# Nanobody edits at a mixed polar and nonpolar surface of complex I assembly factor 3

A surface that intersperses hydrocarbon with charge sets a binder two competing tasks: covering the nonpolar side chains while leaving the charged ones with water or a polar partner. The site examined here, on NADH dehydrogenase [ubiquinone] 1 alpha subcomplex assembly factor 3 from Hyphomicrobiales, is such a surface. Leucine, isoleucine and methionine lie among glutamates and arginines, across strands, loops and a helical face.

Target sequence: MAERPSTPFLPRQVPVGGYSERFFHFAGMSHDGSLLALPSGMSAWPVESFSALTTSDLAPVIAEARAFDLLILGTGRDPAHLPERMKVALRNAGIRFELMPTPAAASTYNILLGEGRPVAAALIAF

Starting nanobody (VHH) sequence: QVQLVESGGGLVQVGGSLRLSCVVSGSDLSIFMIGWYRQAPGKRREMVADIFLSGYTFYAGSVKGRFTISRDNAKKTSYLQMNNVKPEDTGVYYCRLIILRLYWGQGTQVTVSS

All structures and outcomes here are computed predictions, and none is a laboratory measurement. Residues are numbered sequentially along each chain, with no antibody numbering scheme. Each design is made from, and compared with, the template, meaning the best design up to that point.

## The loops facing the target helix

The L100I variant of the binder is predicted to lose much of its affinity. In the template, this CDR3 leucine only grazes target Pro103, Ala104 and Ser107, yet with isoleucine the complex cannot be modelled reliably. Such light contacts do not explain the loss, although branching next to the backbone may restrict the shape of the loop.

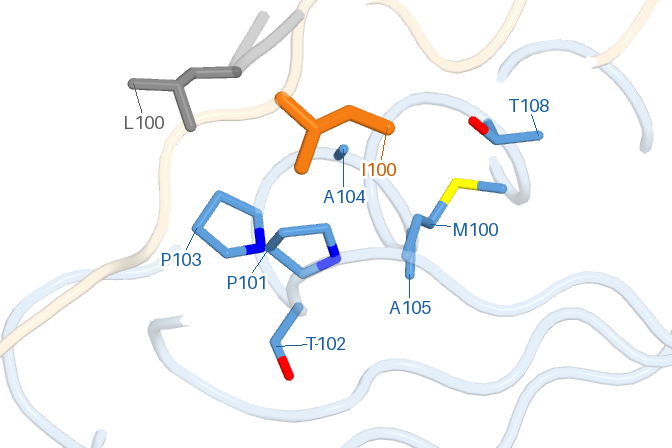
L100I laid onto the template's pose near target Pro101, Pro103 and Ala104, with the old side chain gray, the new one orange and target residues blue. The close-ups each come from a single predicted structure, whose polar contacts are dashed; a bond that most other predictions lack is treated as absent in the text.

Carrying M33H in CDR1, the binder is expected to bind about as well as the template. Met33 rests against target Ile111, whereas the more polar histidine finds no consistent partner. Other contacts rearrange: binder Phe52 trades target Met100 for Leu112, and the backbone of binder Leu53 gains a hydrogen bond to target Glu98. The methionine contact appears dispensable or readily compensated, and the template is unchanged.

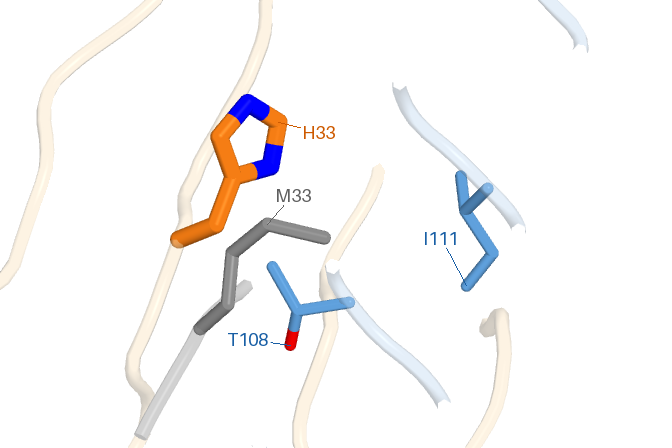
M33H with target Thr108 and Ile111.

Following Y56N, R96F and I98L, the modelled complex is less stable. In the template, CDR2 Tyr56 lies against target Leu70 and Arg96. In CDR3, the binder's own Arg96 touches target Ile111, and Ile98 meets target Ala104, Ser107 and Ile111. The variant has no dependable docking position. It loses a ring, exchanges a charge for a ring and reshapes an aliphatic side chain all at once, so the cause cannot be assigned.

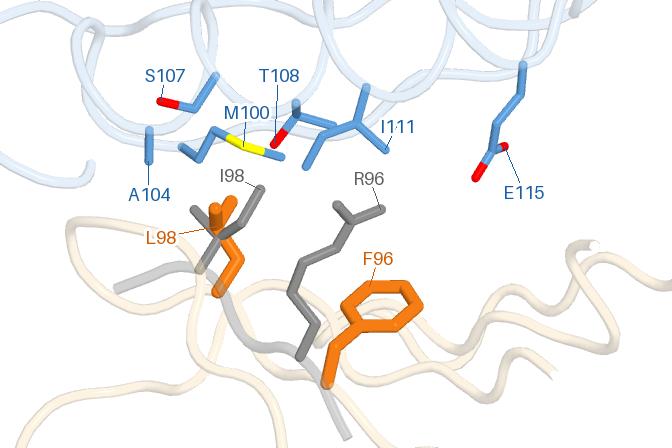
Binder edits I98L and R96F near target Ala104, Ser107, Ile111 and Glu115.

## CDR2 across the target strands

Taken alone, the F52G variant is predicted to bind far less tightly than the template. Binder Phe52 spans target Leu70, Glu98, Met100 and Thr108, linking the strands to the helix. With glycine, no convincing binding mode emerges. Removing the side chain probably leaves a gap over this largely nonpolar patch and may also loosen CDR2.

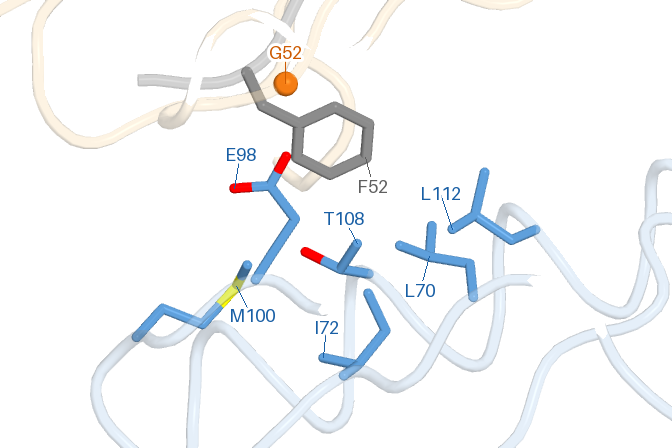
F52G with target Leu70, Glu98, Met100 and Thr108.

The Y56W and F58D variant loses affinity in the prediction. The template sets the ring of Tyr56 against target Leu70 and Arg96, and that of Phe58 against target Arg117. Aspartate could in principle pair with an arginine, but the variant's placement is too uncertain to show any such contact. Either the bulkier tryptophan or the short, charged aspartate could be responsible.

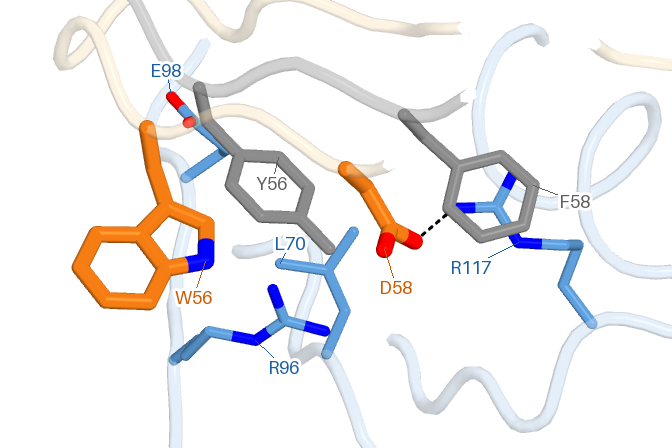
Y56W and F58D with target Leu70, Arg96, Glu98 and Arg117.

Carrying F52K, the binder is predicted to bind far worse than the template. The phenylalanine's contacts with target Leu70, Glu98, Met100 and Thr108 give way to an unresolved interface. Although Glu98 offers an opposite charge, a flexible lysine is probably a poor cover for the surrounding hydrocarbon, where its amine would be costly to take out of water.

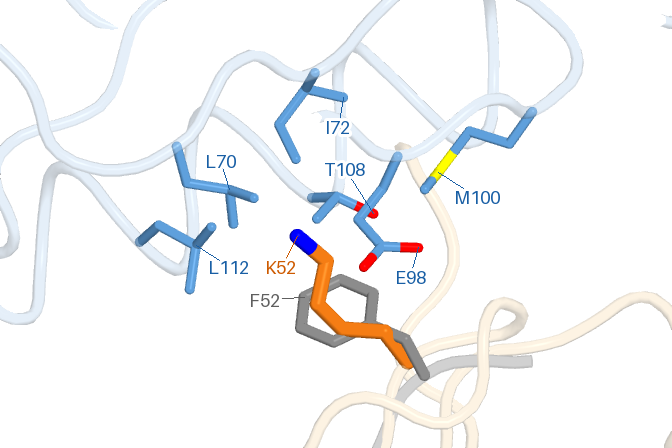
F52K laid onto the template's pose among target Leu70, Glu98, Met100 and Thr108.

## The rim of the site and the CDR2 core

Following F32Y, the computed complex is more stable, and this design becomes the template. The CDR1 ring lies against target Met100 and Pro101 both before and after the edit. Tyrosine keeps the aromatic surface and adds a hydroxyl, which may suit a partly exposed position. No new hydrogen bond appears, however, so the contacts leave the gain unexplained.

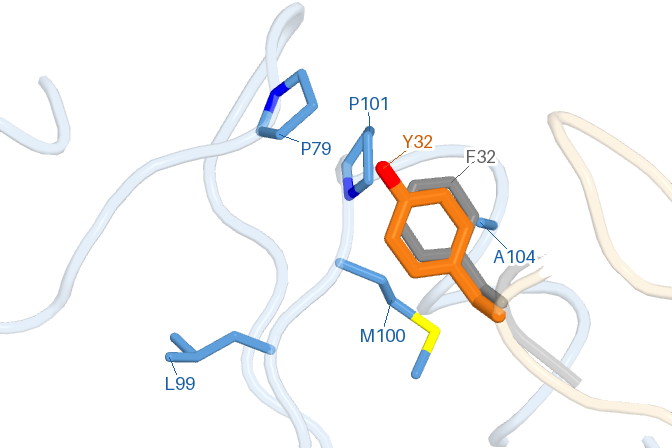
F32Y beside target Met100 and Pro101.

Taken alone, the F58Q variant is expected to bind more tightly than the template. Where the phenylalanine ring leans on target Arg117, the glutamine amide forms a hydrogen bond with it, a plausible source of the gain. The change outweighs some apparent costs: binder Met33 and Arg96 leave target Ile111, binder Phe52 leaves target Thr108, and binder Arg96 approaches the like charge of target Arg117. Binder Tyr37 also gains close contact with target Glu115. Gln58 is carried forward.

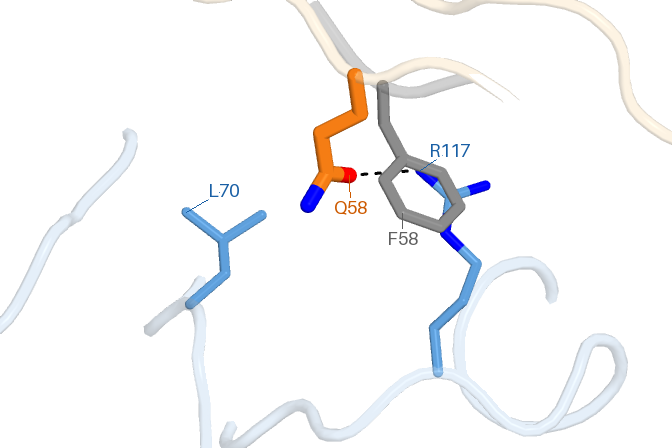
F58Q with target Leu70 and Arg117.

The Y32S and Y56H variant suffers a large predicted loss of affinity. The template's Tyr32 covers target Met100 and Pro101, while its Tyr56 covers target Leu70 and Arg96. With both replaced by smaller polar residues, the binder has no well-defined position on the target. Loss of covering surface is a reasonable inference, but the share of each edit is unknown.

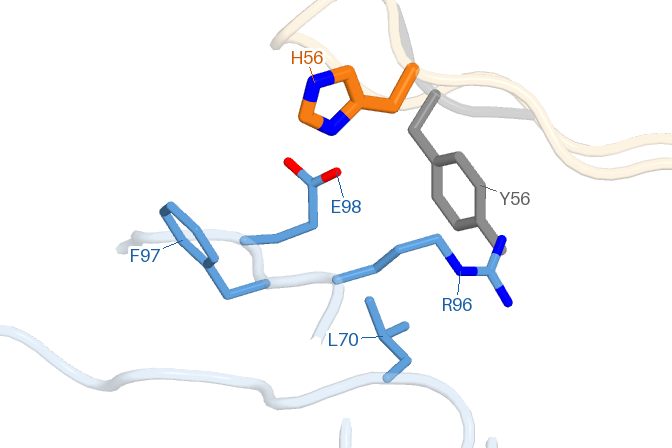
Y56H near target Leu70, Arg96, Phe97 and Glu98.

Carrying Y32F and S54A, the binder is expected to bind far worse than the template. It settles differently, and Phe32 fails to hold the tyrosine's contacts with target Met100 and Pro101. In CDR2, the hydrogen bond from Ser54 to target Glu98 gives way to one involving backbone. New contacts, including binder Met33 with target Met100 and binder Phe52 with target Leu112, do not compensate. Each edit removes a hydroxyl, and either or both may matter.

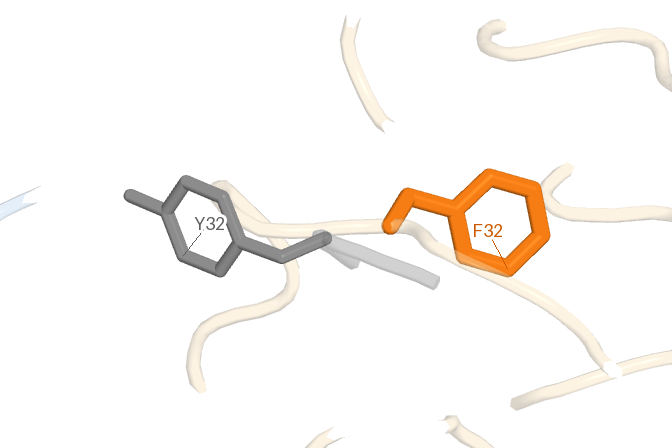
Y32F with the earlier binder laid onto the new pose, and no target residue near enough to be drawn.

Following F52L, the predicted complex is much less stable. In this template, Phe52 contacts target Leu70 and Glu98, and the leucine variant cannot be placed with any certainty. Leucine keeps the nonpolar character but is shorter and lacks a flat face, which suggests that this docking arrangement depends on the ring's size or shape.

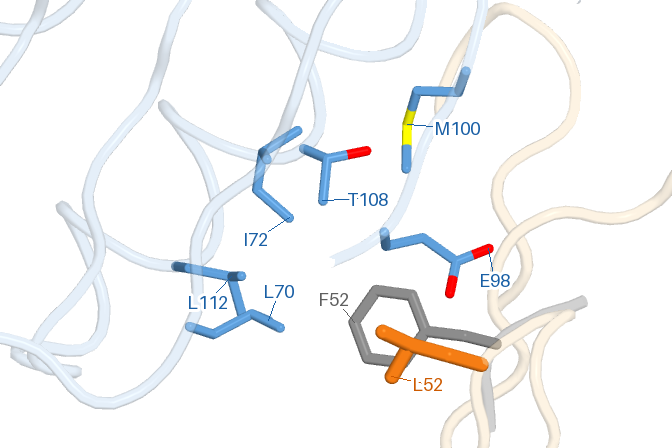
F52L among target Leu70, Glu98, Met100 and Leu112.

With F52L, Q58F and L100G together, the variant is expected to bind more tightly than the template, and all three edits are carried forward. The binder adopts a new position. Its Leu52 keeps contact with target Glu98 but not Leu70. Position 58 gives up the hydrogen bond to target Arg117, and the restored phenylalanine now covers target Asp69, Leu70 and Arg96. In CDR3, Gly100 replaces the leucine's glancing contacts with a backbone hydrogen bond to target Ser107.

CDR2 also engages the target strand more closely, with hydrogen bonds from the Leu53 backbone to target Glu98 and from Ser54 to the backbone of target Phe97. Binder Met33 reaches target Leu112, and binder Asp50 moves away from the like charge of target Glu115. Since F52L is unfavorable by itself, the gain appears to depend on the combination, perhaps because Phe58 takes over Leu70 while glycine lets CDR3 accommodate the move.

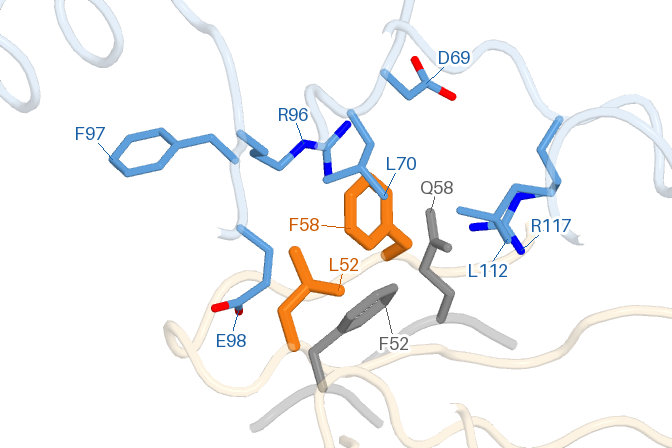
F52L and Q58F with target Asp69, Leu70, Arg96, Glu98 and Arg117.

## The strand edge and its neighbors

The L53V variant is predicted to lose affinity. Binder Leu53 makes a backbone hydrogen bond to target Glu98, whereas valine makes only a packing contact with that residue. The backbone atoms are the same in both, so the branch close to the main chain may be disturbing the geometry of the bond.

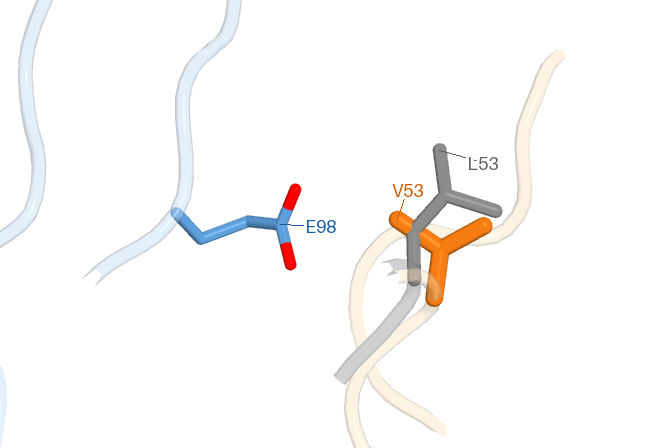
L53V beside target Glu98.

Carrying Y32V, the binder binds worse than the template in the model. Tyr32 now extends over target Glu98 and Met100, and valine retains only Met100. The shorter side chain apparently cannot span both, in keeping with a preference for a large ring at this position.

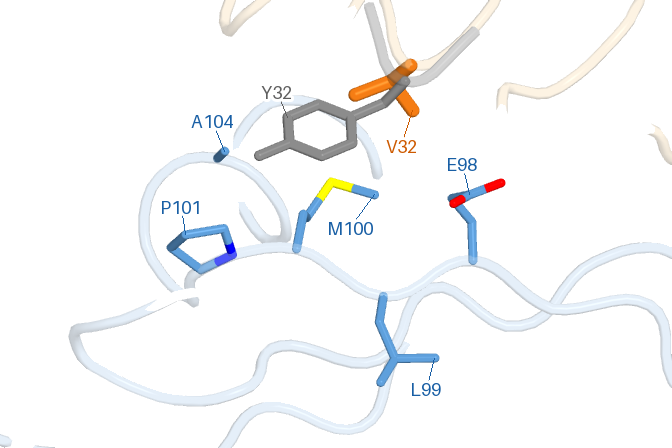
Y32V near target Glu98, Met100 and Pro101.

## The charged patch and the base of CDR1

Following D50S, L53V and R96K, the computed complex is much less stable. The template has two salt bridges here, binder Asp50 with target Arg117 and binder Arg96 with target Glu115, as well as the backbone bond from binder Leu53 to target Glu98. The variant yields no trustworthy arrangement. L53V is already unfavorable alone, and the larger loss suggests an added cost from removing the acid, exchanging arginine for lysine, or both.

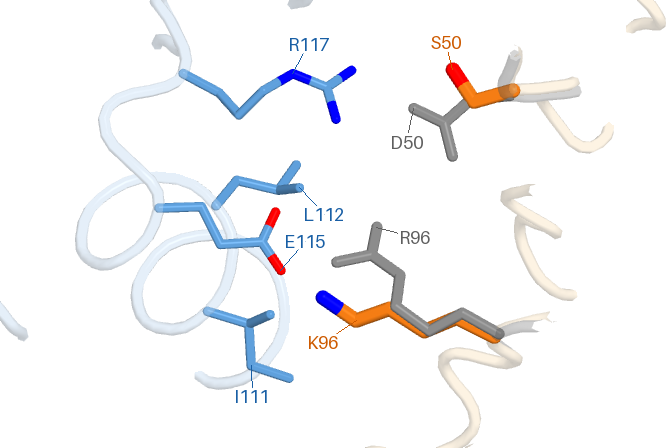
Binder edits R96K and D50S laid onto the template's pose near target Glu115 and Arg117.

Taken as a pair, I31L and I34M give a variant predicted to bind more tightly than the template, which it replaces. Neither CDR1 position touches the target consistently, before or after, so contacts do not account for the gain. The edits may adjust the binder's internal packing or the loop that presents Tyr32 and Met33, and their separate effects are unknown.

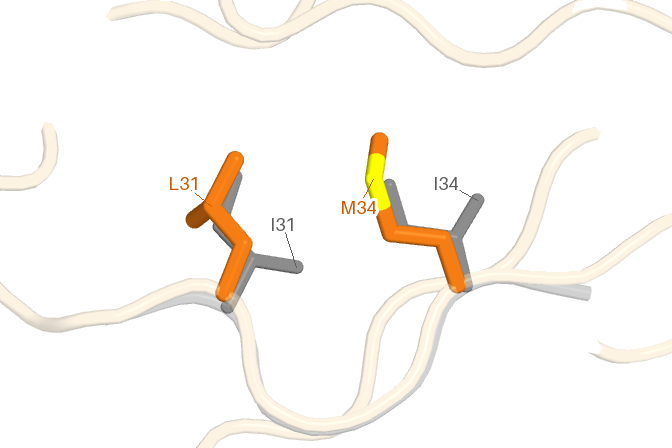
I31L and I34M, with no target residue near enough to be drawn.

The D50E variant keeps roughly the same predicted affinity. Glutamate preserves the aspartate's salt bridge with target Arg117, although binder Tyr37, in the framework, loses its hydrogen bond to target Glu115. The charge at this position seems to matter more than the exact length of the side chain. The template retains Asp50.

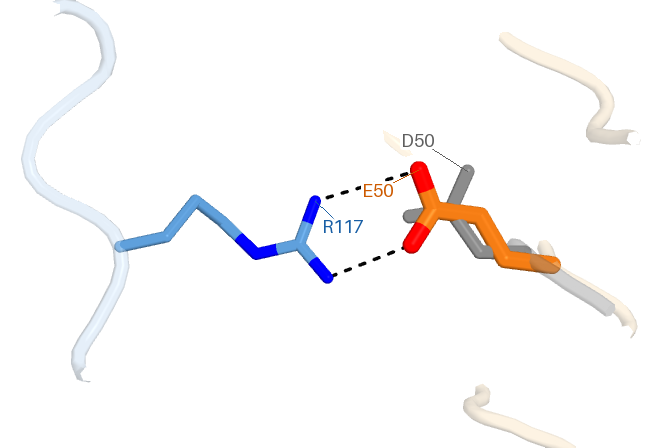
D50E with target Arg117.

Carrying D50W and G100I, the binder is predicted to bind far worse than the template. Trp50 exchanges the salt bridge with target Arg117 for contact with target Ile111. Ile100 meets target Pro103, where glycine only skims Ala104, Ser107 and Thr108. The binder is displaced, and hydrogen bonds from its Tyr37 to target Glu115 and from its Ser54 to target Phe97 disappear. Added nonpolar contacts apparently cannot replace these polar links, although the two edits cannot be judged separately.

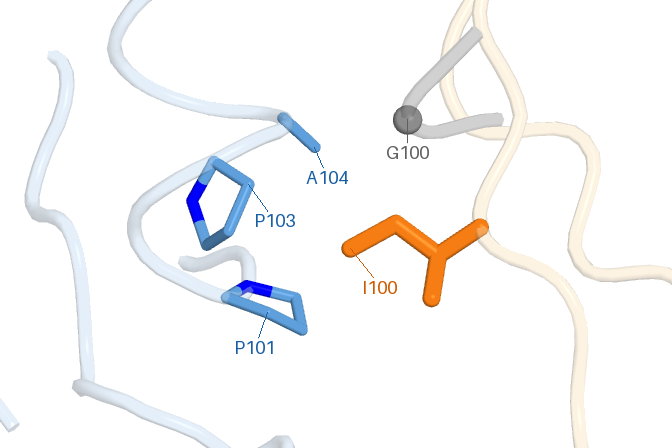
G100I near target Pro101, Pro103 and Ala104, with the earlier binder laid onto the new pose.

## What the site favors

The best design overall carries I31L, F32Y, I34M, F52L and L100G, with position 58 back at its original phenylalanine. Its interface is modelled with confidence, and it is predicted to bind far better than the starting nanobody.

Final sequence: QVQLVESGGGLVQVGGSLRLSCVVSGSDLSLYMMGWYRQAPGKRREMVADILLSGYTFYAGSVKGRFTISRDNAKKTSYLQMNNVKPEDTGVYYCRLIIGRLYWGQGTQVTVSS

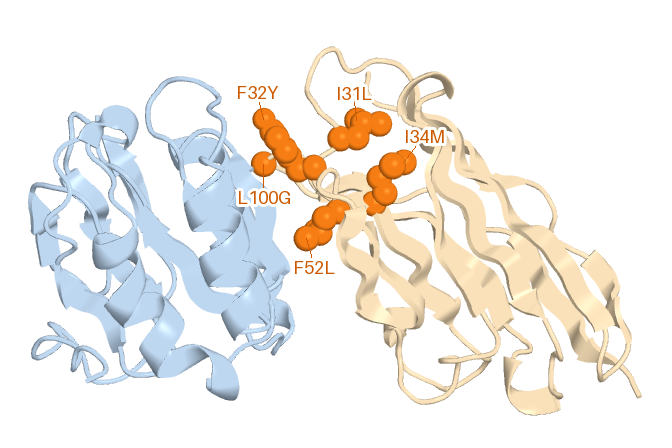
The whole final complex, with the target pale blue, the binder pale orange and side chains that differ from the start as orange spheres.

The predictions favor a CDR2 that hydrogen-bonds along the target strand. Binder Leu53 and Ser54 engage target Glu98, Ser54 also reaches the backbone of target Phe97, and binder Thr57 makes a backbone bond with target Arg96. Aromatic side chains flank these bonds: binder Tyr32 over target Glu98, Met100 and Pro101, Tyr56 over target Arg96 and Phe97, and Phe58 over target Asp69, Leu70 and Arg96. Positions 52 and 58 depend on how the binder sits. Phenylalanine at 52 and glutamine at 58 suit the earlier arrangement, whereas leucine at 52 is favored only alongside Phe58 and Gly100.

Toward the helix, the modelled interface uses nonpolar side chains, with binder Ile98 against target Thr108 and Ile111 and binder Met33 against target Leu112. The adjoining charges are met by an acid at binder position 50, opposite target Arg117, and by binder Arg96, opposite target Glu115. Binder Tyr37 hydrogen-bonds to both of these target residues. Away from the contact surface, the pairing of binder Leu31 and Met34 is worth keeping.

The predictions argue against glycine or lysine at binder position 52, a small side chain at 32, valine at 53 and isoleucine at 100. Designs that replace Tyr56 or remove the acid at 50 also fare poorly, although those changes occur only alongside other edits, so that caution is less certain.